Design review of a minibinder against a DOMON-like domain-containing protein

The target, a DOMON-like domain-containing protein from Gammaproteobacteria: MNSPELPTVLSLHCHPSTLCPVVDALQVQVTPTDGGLHLRYTLSGTLAALNIPRPQAPTATDGLWEHTCFETFIRVLGENRYHEFNFSPSSQWAAYAFRAYRERLAWQAQQPPVISTAVRGNEFVLEALLASADLPDNCTQQPWQLGITAVLETTSGEKSYWALQHPATRPDFHHNDGFVHAIWS

The 64-residue starting binder: MNRRHSELLRRAYDLAQAYPEDEKKFRRELRKLMREARREGFSEADIEFVGEALFENQRLALAQ

Predicted starting complex, target first:
């Protein structure tokens, strides 16, 4: 980060078809860095009522969304292709590339996402660093567009789906109209 | 430039794995890497975040 920037704080919203009354707020800060993108998710509420996966080795793992999981989707403006990154509180991660809506490509992250977590009172904080090499290829003339989302699972197993914007009547994190946060590099 | 940033980050990844039970040596080597990044005009904060997060995650996983 070569100059001071005002923090951009975004709020995730629970999809109307799901409920999670134990959560007071879920916010995210997105900061471009020299090495890529830094994301800071801050979840506040009655944390004891949420299933927050315990720390494990930071390995690539599919299906993290079946439990509490923080996610970022990235595309270049005007393009159908995008990447999806999943961050578990356990430090497990996933990274996927898509040619178009849910059309998976064979691709692997070059530098795995790095995750740090902390609890401060009634707040759970997850930070993630995404390496520049793993963002969708971009000419510097177009912004990246981000969809920022989360799945929150309660201790009773109920899930709620959170996003910057929910364009559909059911939760759909892959919907391009949910990629509403633009960043220029 | 992006390749040099990626190389420095990869070295931070490797450093965190090299000394899983020797925190003092890890921190000494991490500080050296951070100085190298600063000297080349790159963010020390990214290097520190990667090293510290991976070191701590591995330590916590071993404690499980």
């Amino acid at each position: 980060m070569n100059s001071p920037e005002l923090p951009t704080v975004l709020s995730l919203h629970c999809h109307p078809s799901t409920l999670c009354p134990v959560v007071d707020a879920l916010q995210v800060q997105v900061t471009p860095t020299d090495g890529g993108l830094h994301l800071r998710y801050t979840l506040s509420g009655t944390l004891a009522a949420l299933n927050i996966p315990r720390p494990q080795a930071p390995t690539a793992t599919d299906g993290l969304w079946e439990h509490t999981c923080f996610e970022t989707f990235i595309r270049v403006l005007g393009e159908n292709r995008y990447h999806e990154f999943n961050f578990s509180p356990s430090s497990q991660w996933a990274a996927y590339a898509f040619r178009a809506y849910r059309e998976r490509l064979a691709w692997q992250a070059q530098q795995p996402p790095v995750i740090s977590t902390a609890v401060r009172g009634n707040e759970f904080v997850l930070e993630a660093l995404l390496a520049s090499a793993d963002l969708p290829d971009n000419c510097t003339q177009q912004p990246w567009q981000l969809g920022i989302t989360a799945v929150l699972e309660t201790t009773s197993g109920e899930k709620s789906y959170w996003a910057l914007q929910h364009p559909a009547t059911r939760p759909d994190f892959h919907h391009n109209d949910g990629f509403v946060h633009a960043i220029w590099s | 430039m992006n390749r040099r940033h990626s190389e420095l980050l990869r070295r931070a990844y490797d450093l965190a794995q090299a000394y899983p039970e020797d925190e003092k040596k890890f921190r000494r080597e991490l500080r050296k890497l951070m100085r190298e990044a600063r000297r080349e005009g790159f963010s020390e904060a990214d290097i520190e975040f990667v090293g510290e997060a991976l070191f701590e995650n591995q330590r916590l996983a071993l404690a499980q």

The site ran from the target's T33–G35 turn, across a strand surface containing V114 and L129, to the P55–P58 loop. The starting binder met it mainly with its first and third helices. All structures and binding outcomes here are computed predictions, not experimental measurements. Each step was made on the best design so far, called the parent, and compared with it. Swaps always refer to binder residues.

Step 1 combined H5→F, S6→A and L54→A. In the first helix, H5 had rested on target D34 and hydrogen-bonded to its backbone, while the backbone of S6 bonded to target Q111. In the third, L54 had packed against target P58 and V114. The calculation strongly disfavored the trio and could not place the binder reliably. Lost hydrophobic contact at 54 or a poorly fitting ring at 5 might have been responsible, but the effects could not be separated.

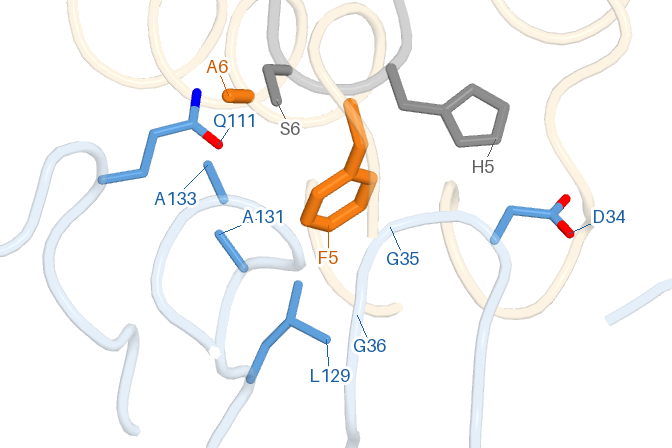
H5→F and S6→A laid onto the parent's pose near target D34 and Q111, with old side chains gray, new ones orange and target residues blue. Throughout, dashed lines are the polar contacts of just the one model drawn; the text goes by what most predictions agree on, which may be fewer bonds.

Step 2 made M1→F at the binder's N-terminus, where methionine had no consistent contact with the target. Predicted affinity decreased. With no dependable model of the complex, the contacts offered no explanation.

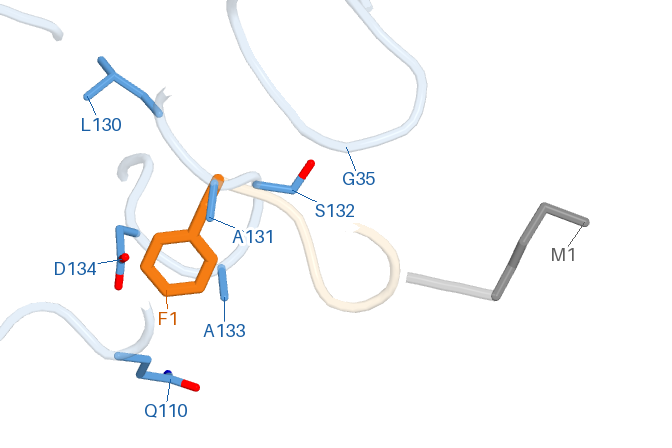
M1→F laid onto the parent's pose near target A131, S132 and A133.

Step 3 tried S6→A alone, at the residue whose backbone bonded to target Q111. The calculation was essentially indifferent. Alanine kept that bond, which needs no particular side chain, and binder M1 settled against target A133. The parent was retained, and step 1's loss now seemed more likely to involve positions 5 or 54.

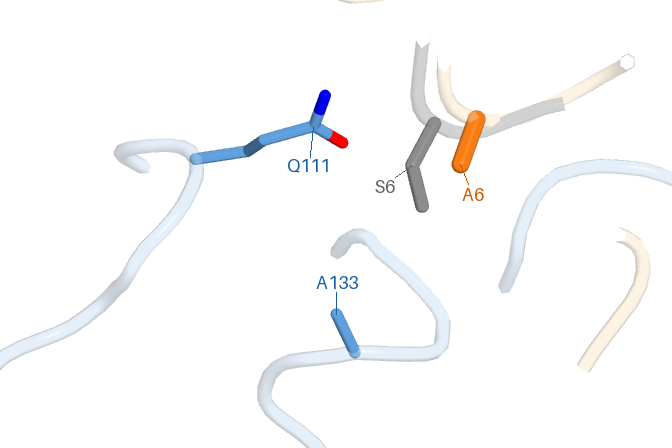
S6→A with target Q111 and A133.

Step 4 made Y13→K in the first helix. The tyrosine had lain against target Q111, P112 and V114 and hydrogen-bonded to the P112 backbone. Predicted affinity fell sharply, and no trustworthy binding arrangement emerged. A flexible, charged lysine was probably a poor substitute for a rigid ring that holds a hydroxyl in position.

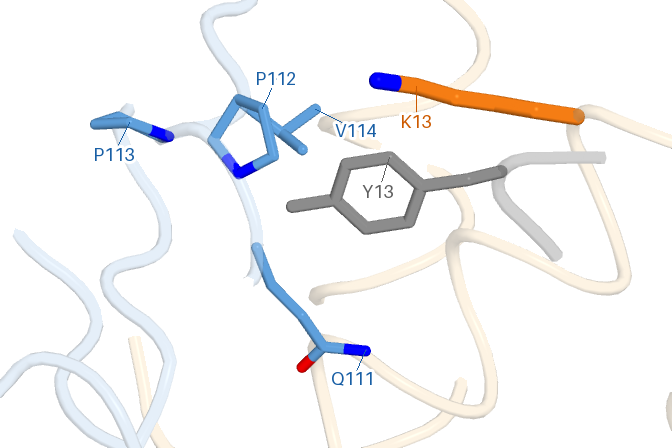
Y13→K laid onto the parent's pose beside target Q111, P112 and V114.

Step 5 joined S43→R, A53→S and Q64→Y. The backbone of S43, just before the third helix, had bonded to target D34. A53 had only grazed target V114, I115 and S116, and the terminal Q64 had brushed target P55. This set was heavily disfavored by the calculation, which left the binder's placement uncertain. Which swap did the damage was unclear.

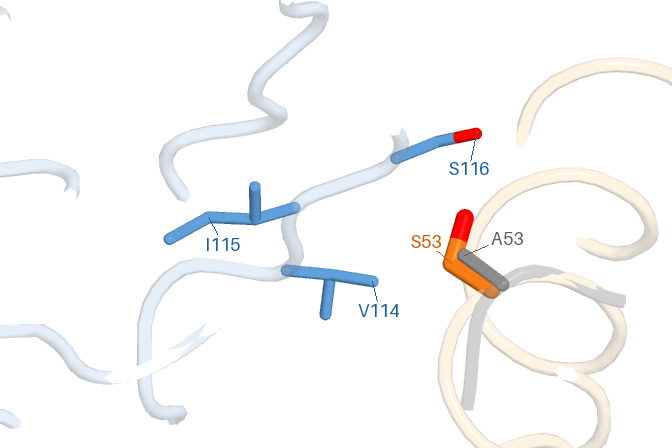
A53→S laid onto the parent's pose opposite target V114, I115 and S116.

Step 6 brought together S6→L, D46→N and V50→W. S6 had its backbone bond to target Q111. In the third helix, D46 had hydrogen-bonded to target T33 and the G35 backbone, and V50 had packed on target V114. Predicted affinity decreased greatly, with no reliable complex to inspect. Tryptophan may have crowded a space suited to valine, though the other two swaps could also have contributed.

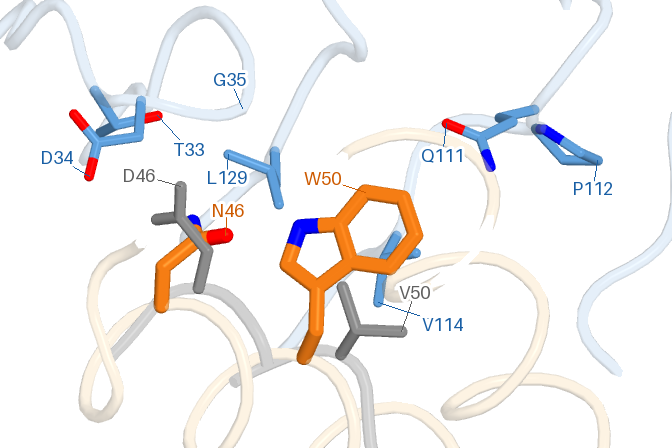
V50→W and D46→N laid onto the parent's pose near target T33, G35 and V114.

Step 7 made Y13→F, keeping the ring that had lain on target Q111, P112 and V114 but removing the hydroxyl. The calculation strongly disfavored it and gave no firm placement. Together with the lysine result, this suggested that a ring alone was insufficient and that the hydroxyl mattered in this parent, plausibly through its bond to the P112 backbone.

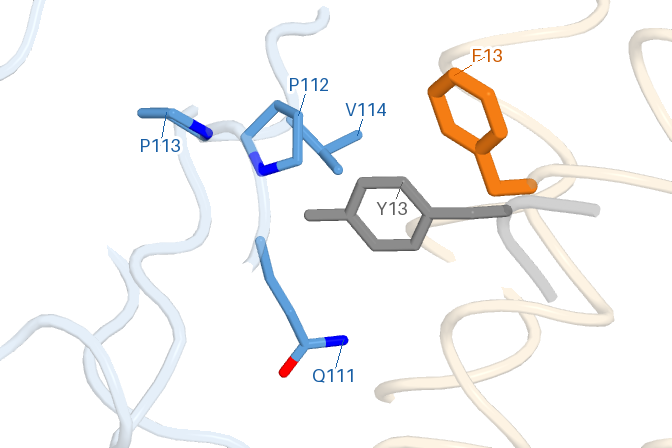
Y13→F with target Q111, P112 and V114.

Step 8 made H5→A, trimming the histidine that had packed on target D34 and bonded to its backbone. Predicted affinity increased, and this design became the parent. Alanine still touched D34 without the hydrogen bond, and binder L9 gained contact with target L129. The small, helix-friendly residue may have let the first helix sit more snugly against the target.

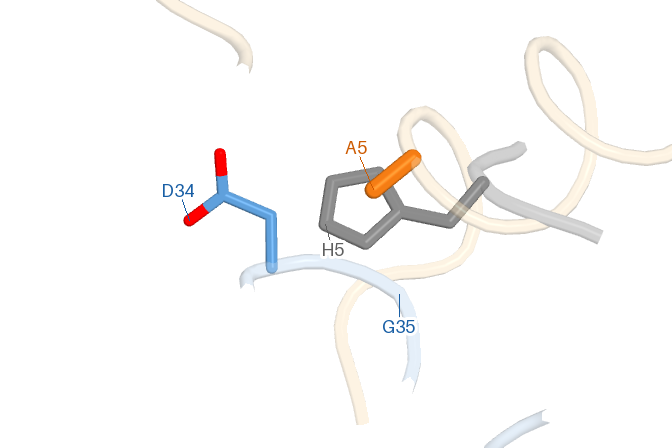
H5→A beside target D34 and G35.

Step 9 combined M1→F, S6→N and L54→H. In the new parent, M1 had lightly touched target S132 and A133, S6 had skimmed target Q111, and L54 had packed on target V114. The calculation favored the combination, and all three swaps were carried forward.

F1 now nestled among target G36, L37, S132, L135, W144 and S185, with a backbone bond to S185. N6 hydrogen-bonded to the backbones of target G35, S132 and A133 and to the S132 side chain, while H54 packed on target P58. Binder N2 gained a backbone-to-backbone bond with target D34, although L9 lost its contact with target L129 and N57 lost its bond to target S91. Asparagine's amide can both donate and accept hydrogen bonds, which suits exposed backbone, and it may have helped hold the phenylalanine near its hydrophobic neighbors. No single swap could be credited, especially as M1→F alone had been disfavored in an earlier parent.

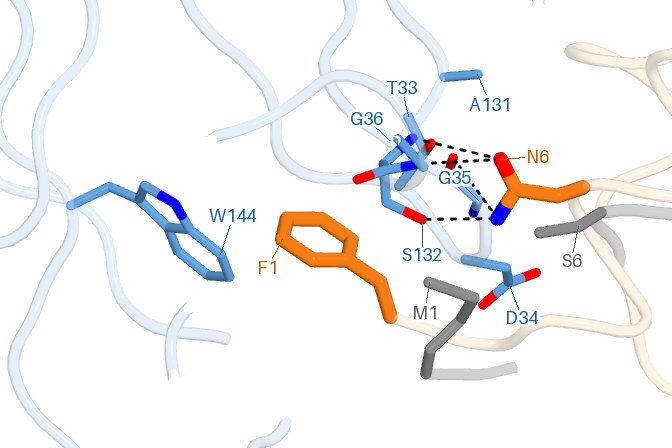
M1→F and S6→N among target G35, G36, S132, A133 and W144.

Step 10 made A61→H near the end of the third helix, where alanine had rested on target A57. Predicted affinity dropped steeply, and the binder had no well-defined position. The helix probably approached this loop too closely to accommodate a larger side chain.

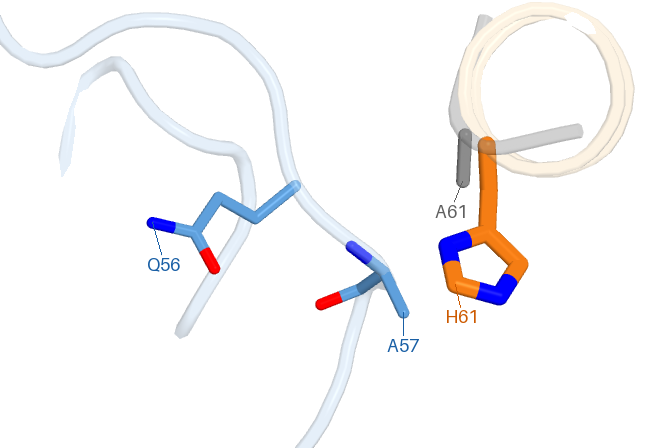
A61→H laid onto the parent's pose beside target Q56 and A57.

Step 11 made D46→L. The aspartate had hydrogen-bonded to target T33 and packed against T33 and L129. The swap was strongly disfavored by the calculation, which found no convincing complex. Leucine is roughly similar in shape but cannot hydrogen-bond through its side chain, so the missing polar link was a likely cause.

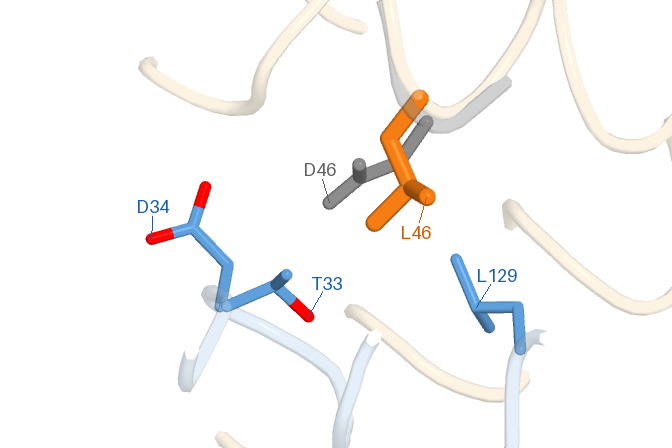
D46→L laid onto the parent's pose near target T33, D34 and L129.

Step 12 made A61→L, again replacing the methyl group that touched target A57. A large decrease in predicted affinity followed, with the placement unresolved. Since polar histidine and nonpolar leucine had fared alike, size looked like the limit here.

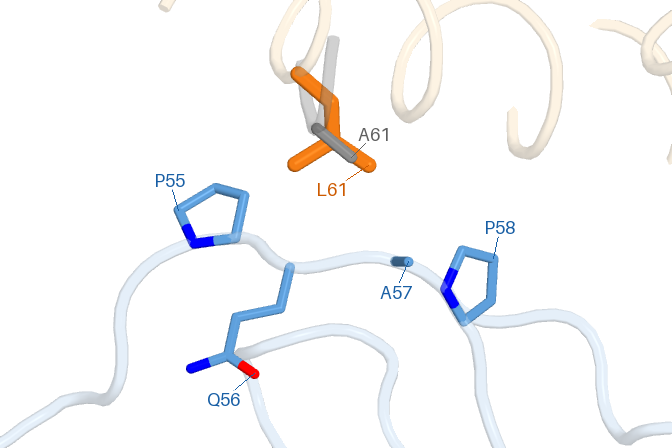
A61→L with the target's P55–P58 loop.

Step 13 made D46→M, putting a flexible, nonpolar chain in place of the aspartate that met target T33 and L129. The calculation disfavored it by a wide margin. The binder adopted a different pose, with M46 against target H38, V114 and E127. Like the leucine result, this suggested that the aspartate's polar contact helped fix the binder's position and that hydrophobic packing could not replace it.

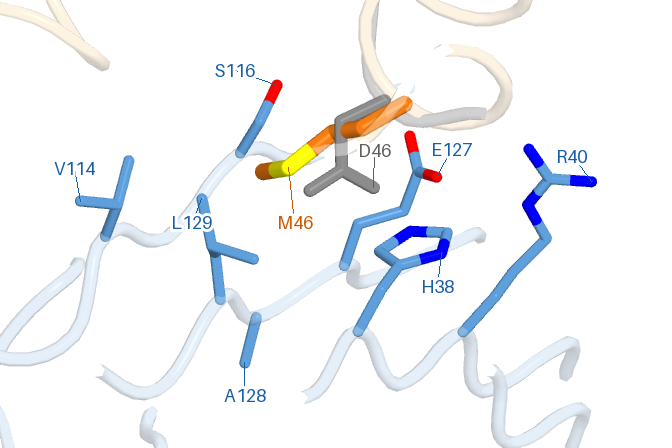
D46→M near target H38, V114 and E127, with the old binder laid onto the new pose.

Step 14 made N2→S in the N-terminal loop, where the asparagine's backbone had bonded to that of target D34. The swap was favored by the calculation and passed into the parent. Serine kept the same bond, while binder F1 stopped packing on target S185. These contacts did not explain the gain.

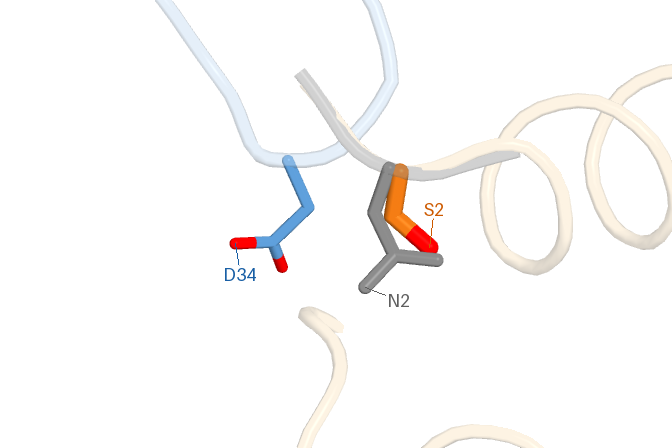
N2→S beside target D34.

Step 15 made M34→K in the binder's second helix, at a position with no persistent target contact. Predicted affinity was about unchanged, so the parent stood. Lysine also stayed clear of the target, which probably explained the tolerance.

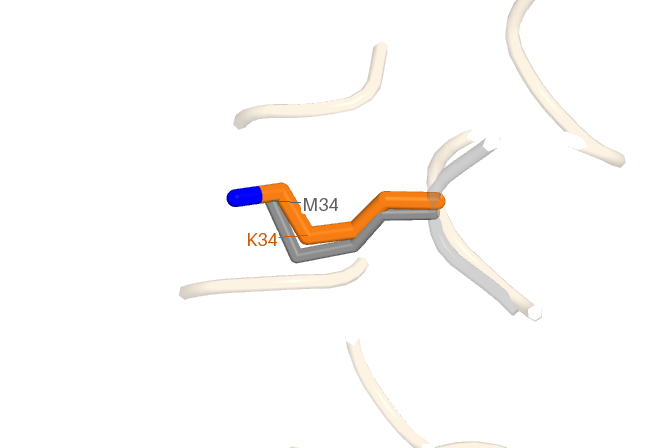
M34→K, with no target residue close enough to be drawn.

Step 16 combined Y19→L, E36→Q and Q58→L. Neither Y19, in a loop, nor E36, in the second helix, had regularly touched the target, whereas Q58 had packed on target P58. Predicted affinity decreased severely, and the calculation could not settle the binder's position. Either a disturbed contact at P58 or an effect on the binder's own fold was possible.

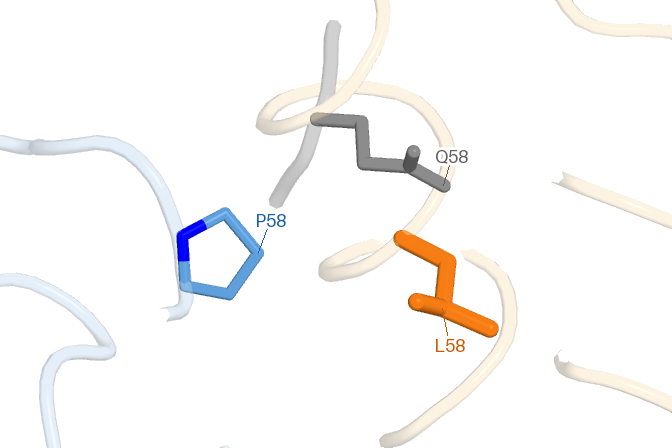
Q58→L laid onto the parent's pose next to target P58.

Step 17 made L60→A, shortening a third-helix residue that had packed on target P55. The calculation showed no clear preference, and the parent kept its leucine. Alanine still reached P55, suggesting that a small side chain was enough for this edge contact.

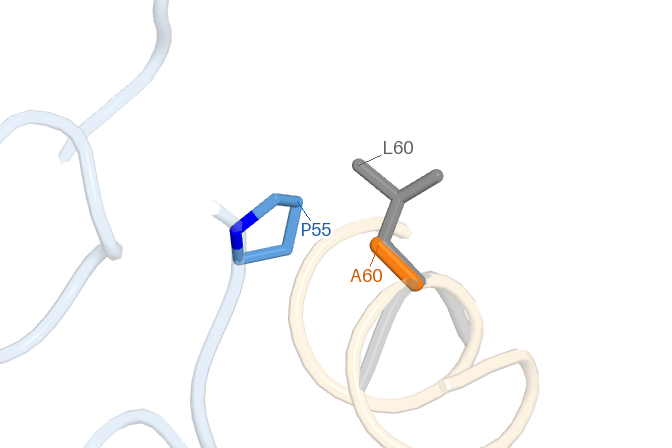
L60→A against target P55.

Step 18 combined N6→L, R10→Q and L60→S. N6 had hydrogen-bonded to target G35, S132 and A133, R10 had just reached target Q111, and L60 had packed on target P55. The calculation strongly disfavored the set and produced no credible arrangement. Leucine could not make the asparagine's side-chain bonds, making position 6 the leading suspect, although that swap was not tested alone.

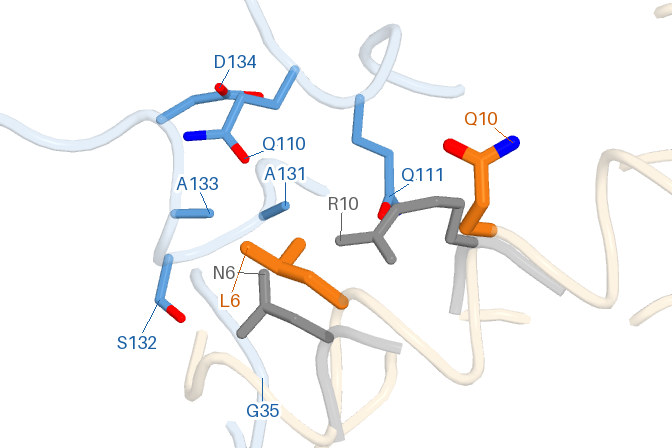
N6→L and R10→Q laid onto the parent's pose near target G35, Q111, S132 and A133.

The best design overall came from step 14 and carried M1→F, N2→S, H5→A, S6→N and L54→H. Its predicted affinity was much higher than the starting binder's, and its interface was modelled with confidence.

Its sequence: FSRRANELLRRAYDLAQAYPEDEKKFRRELRKLMREARREGFSEADIEFVGEAHFENQRLALAQ

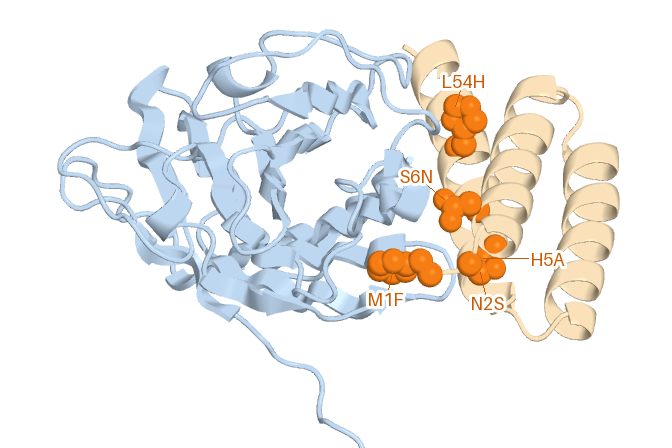
The whole final complex, with the target pale blue, the binder pale orange and side chains that differ from the start shown as orange spheres.

At the target's T33–G35 turn, the predictions favor small residues and well-placed hydrogen bonds: alanine at binder position 5, serine at 2, aspartate at 46 to meet T33, and backbone bonds from 2 and 43 to D34. Nearby, they favor phenylalanine at 1 against target L135 and W144 and asparagine at 6 reaching G35, S132 and A133, but the evidence supports these only as a set with histidine at 54.

Over target P112 and V114, the predictions favor tyrosine at 13, although the best design's model showed its packing without the original hydrogen bond. Binder F49 and V50 cover target V114 and L129, and N57 bonds to the target's I115 backbone, but none was varied alone. Along the target's P55–P58 loop, small alanine is preferred at 61, while 60 accepts leucine or alanine. The clearest changes to avoid, by these predictions, are lysine or phenylalanine at 13, a nonpolar side chain at 46 and added bulk at 61.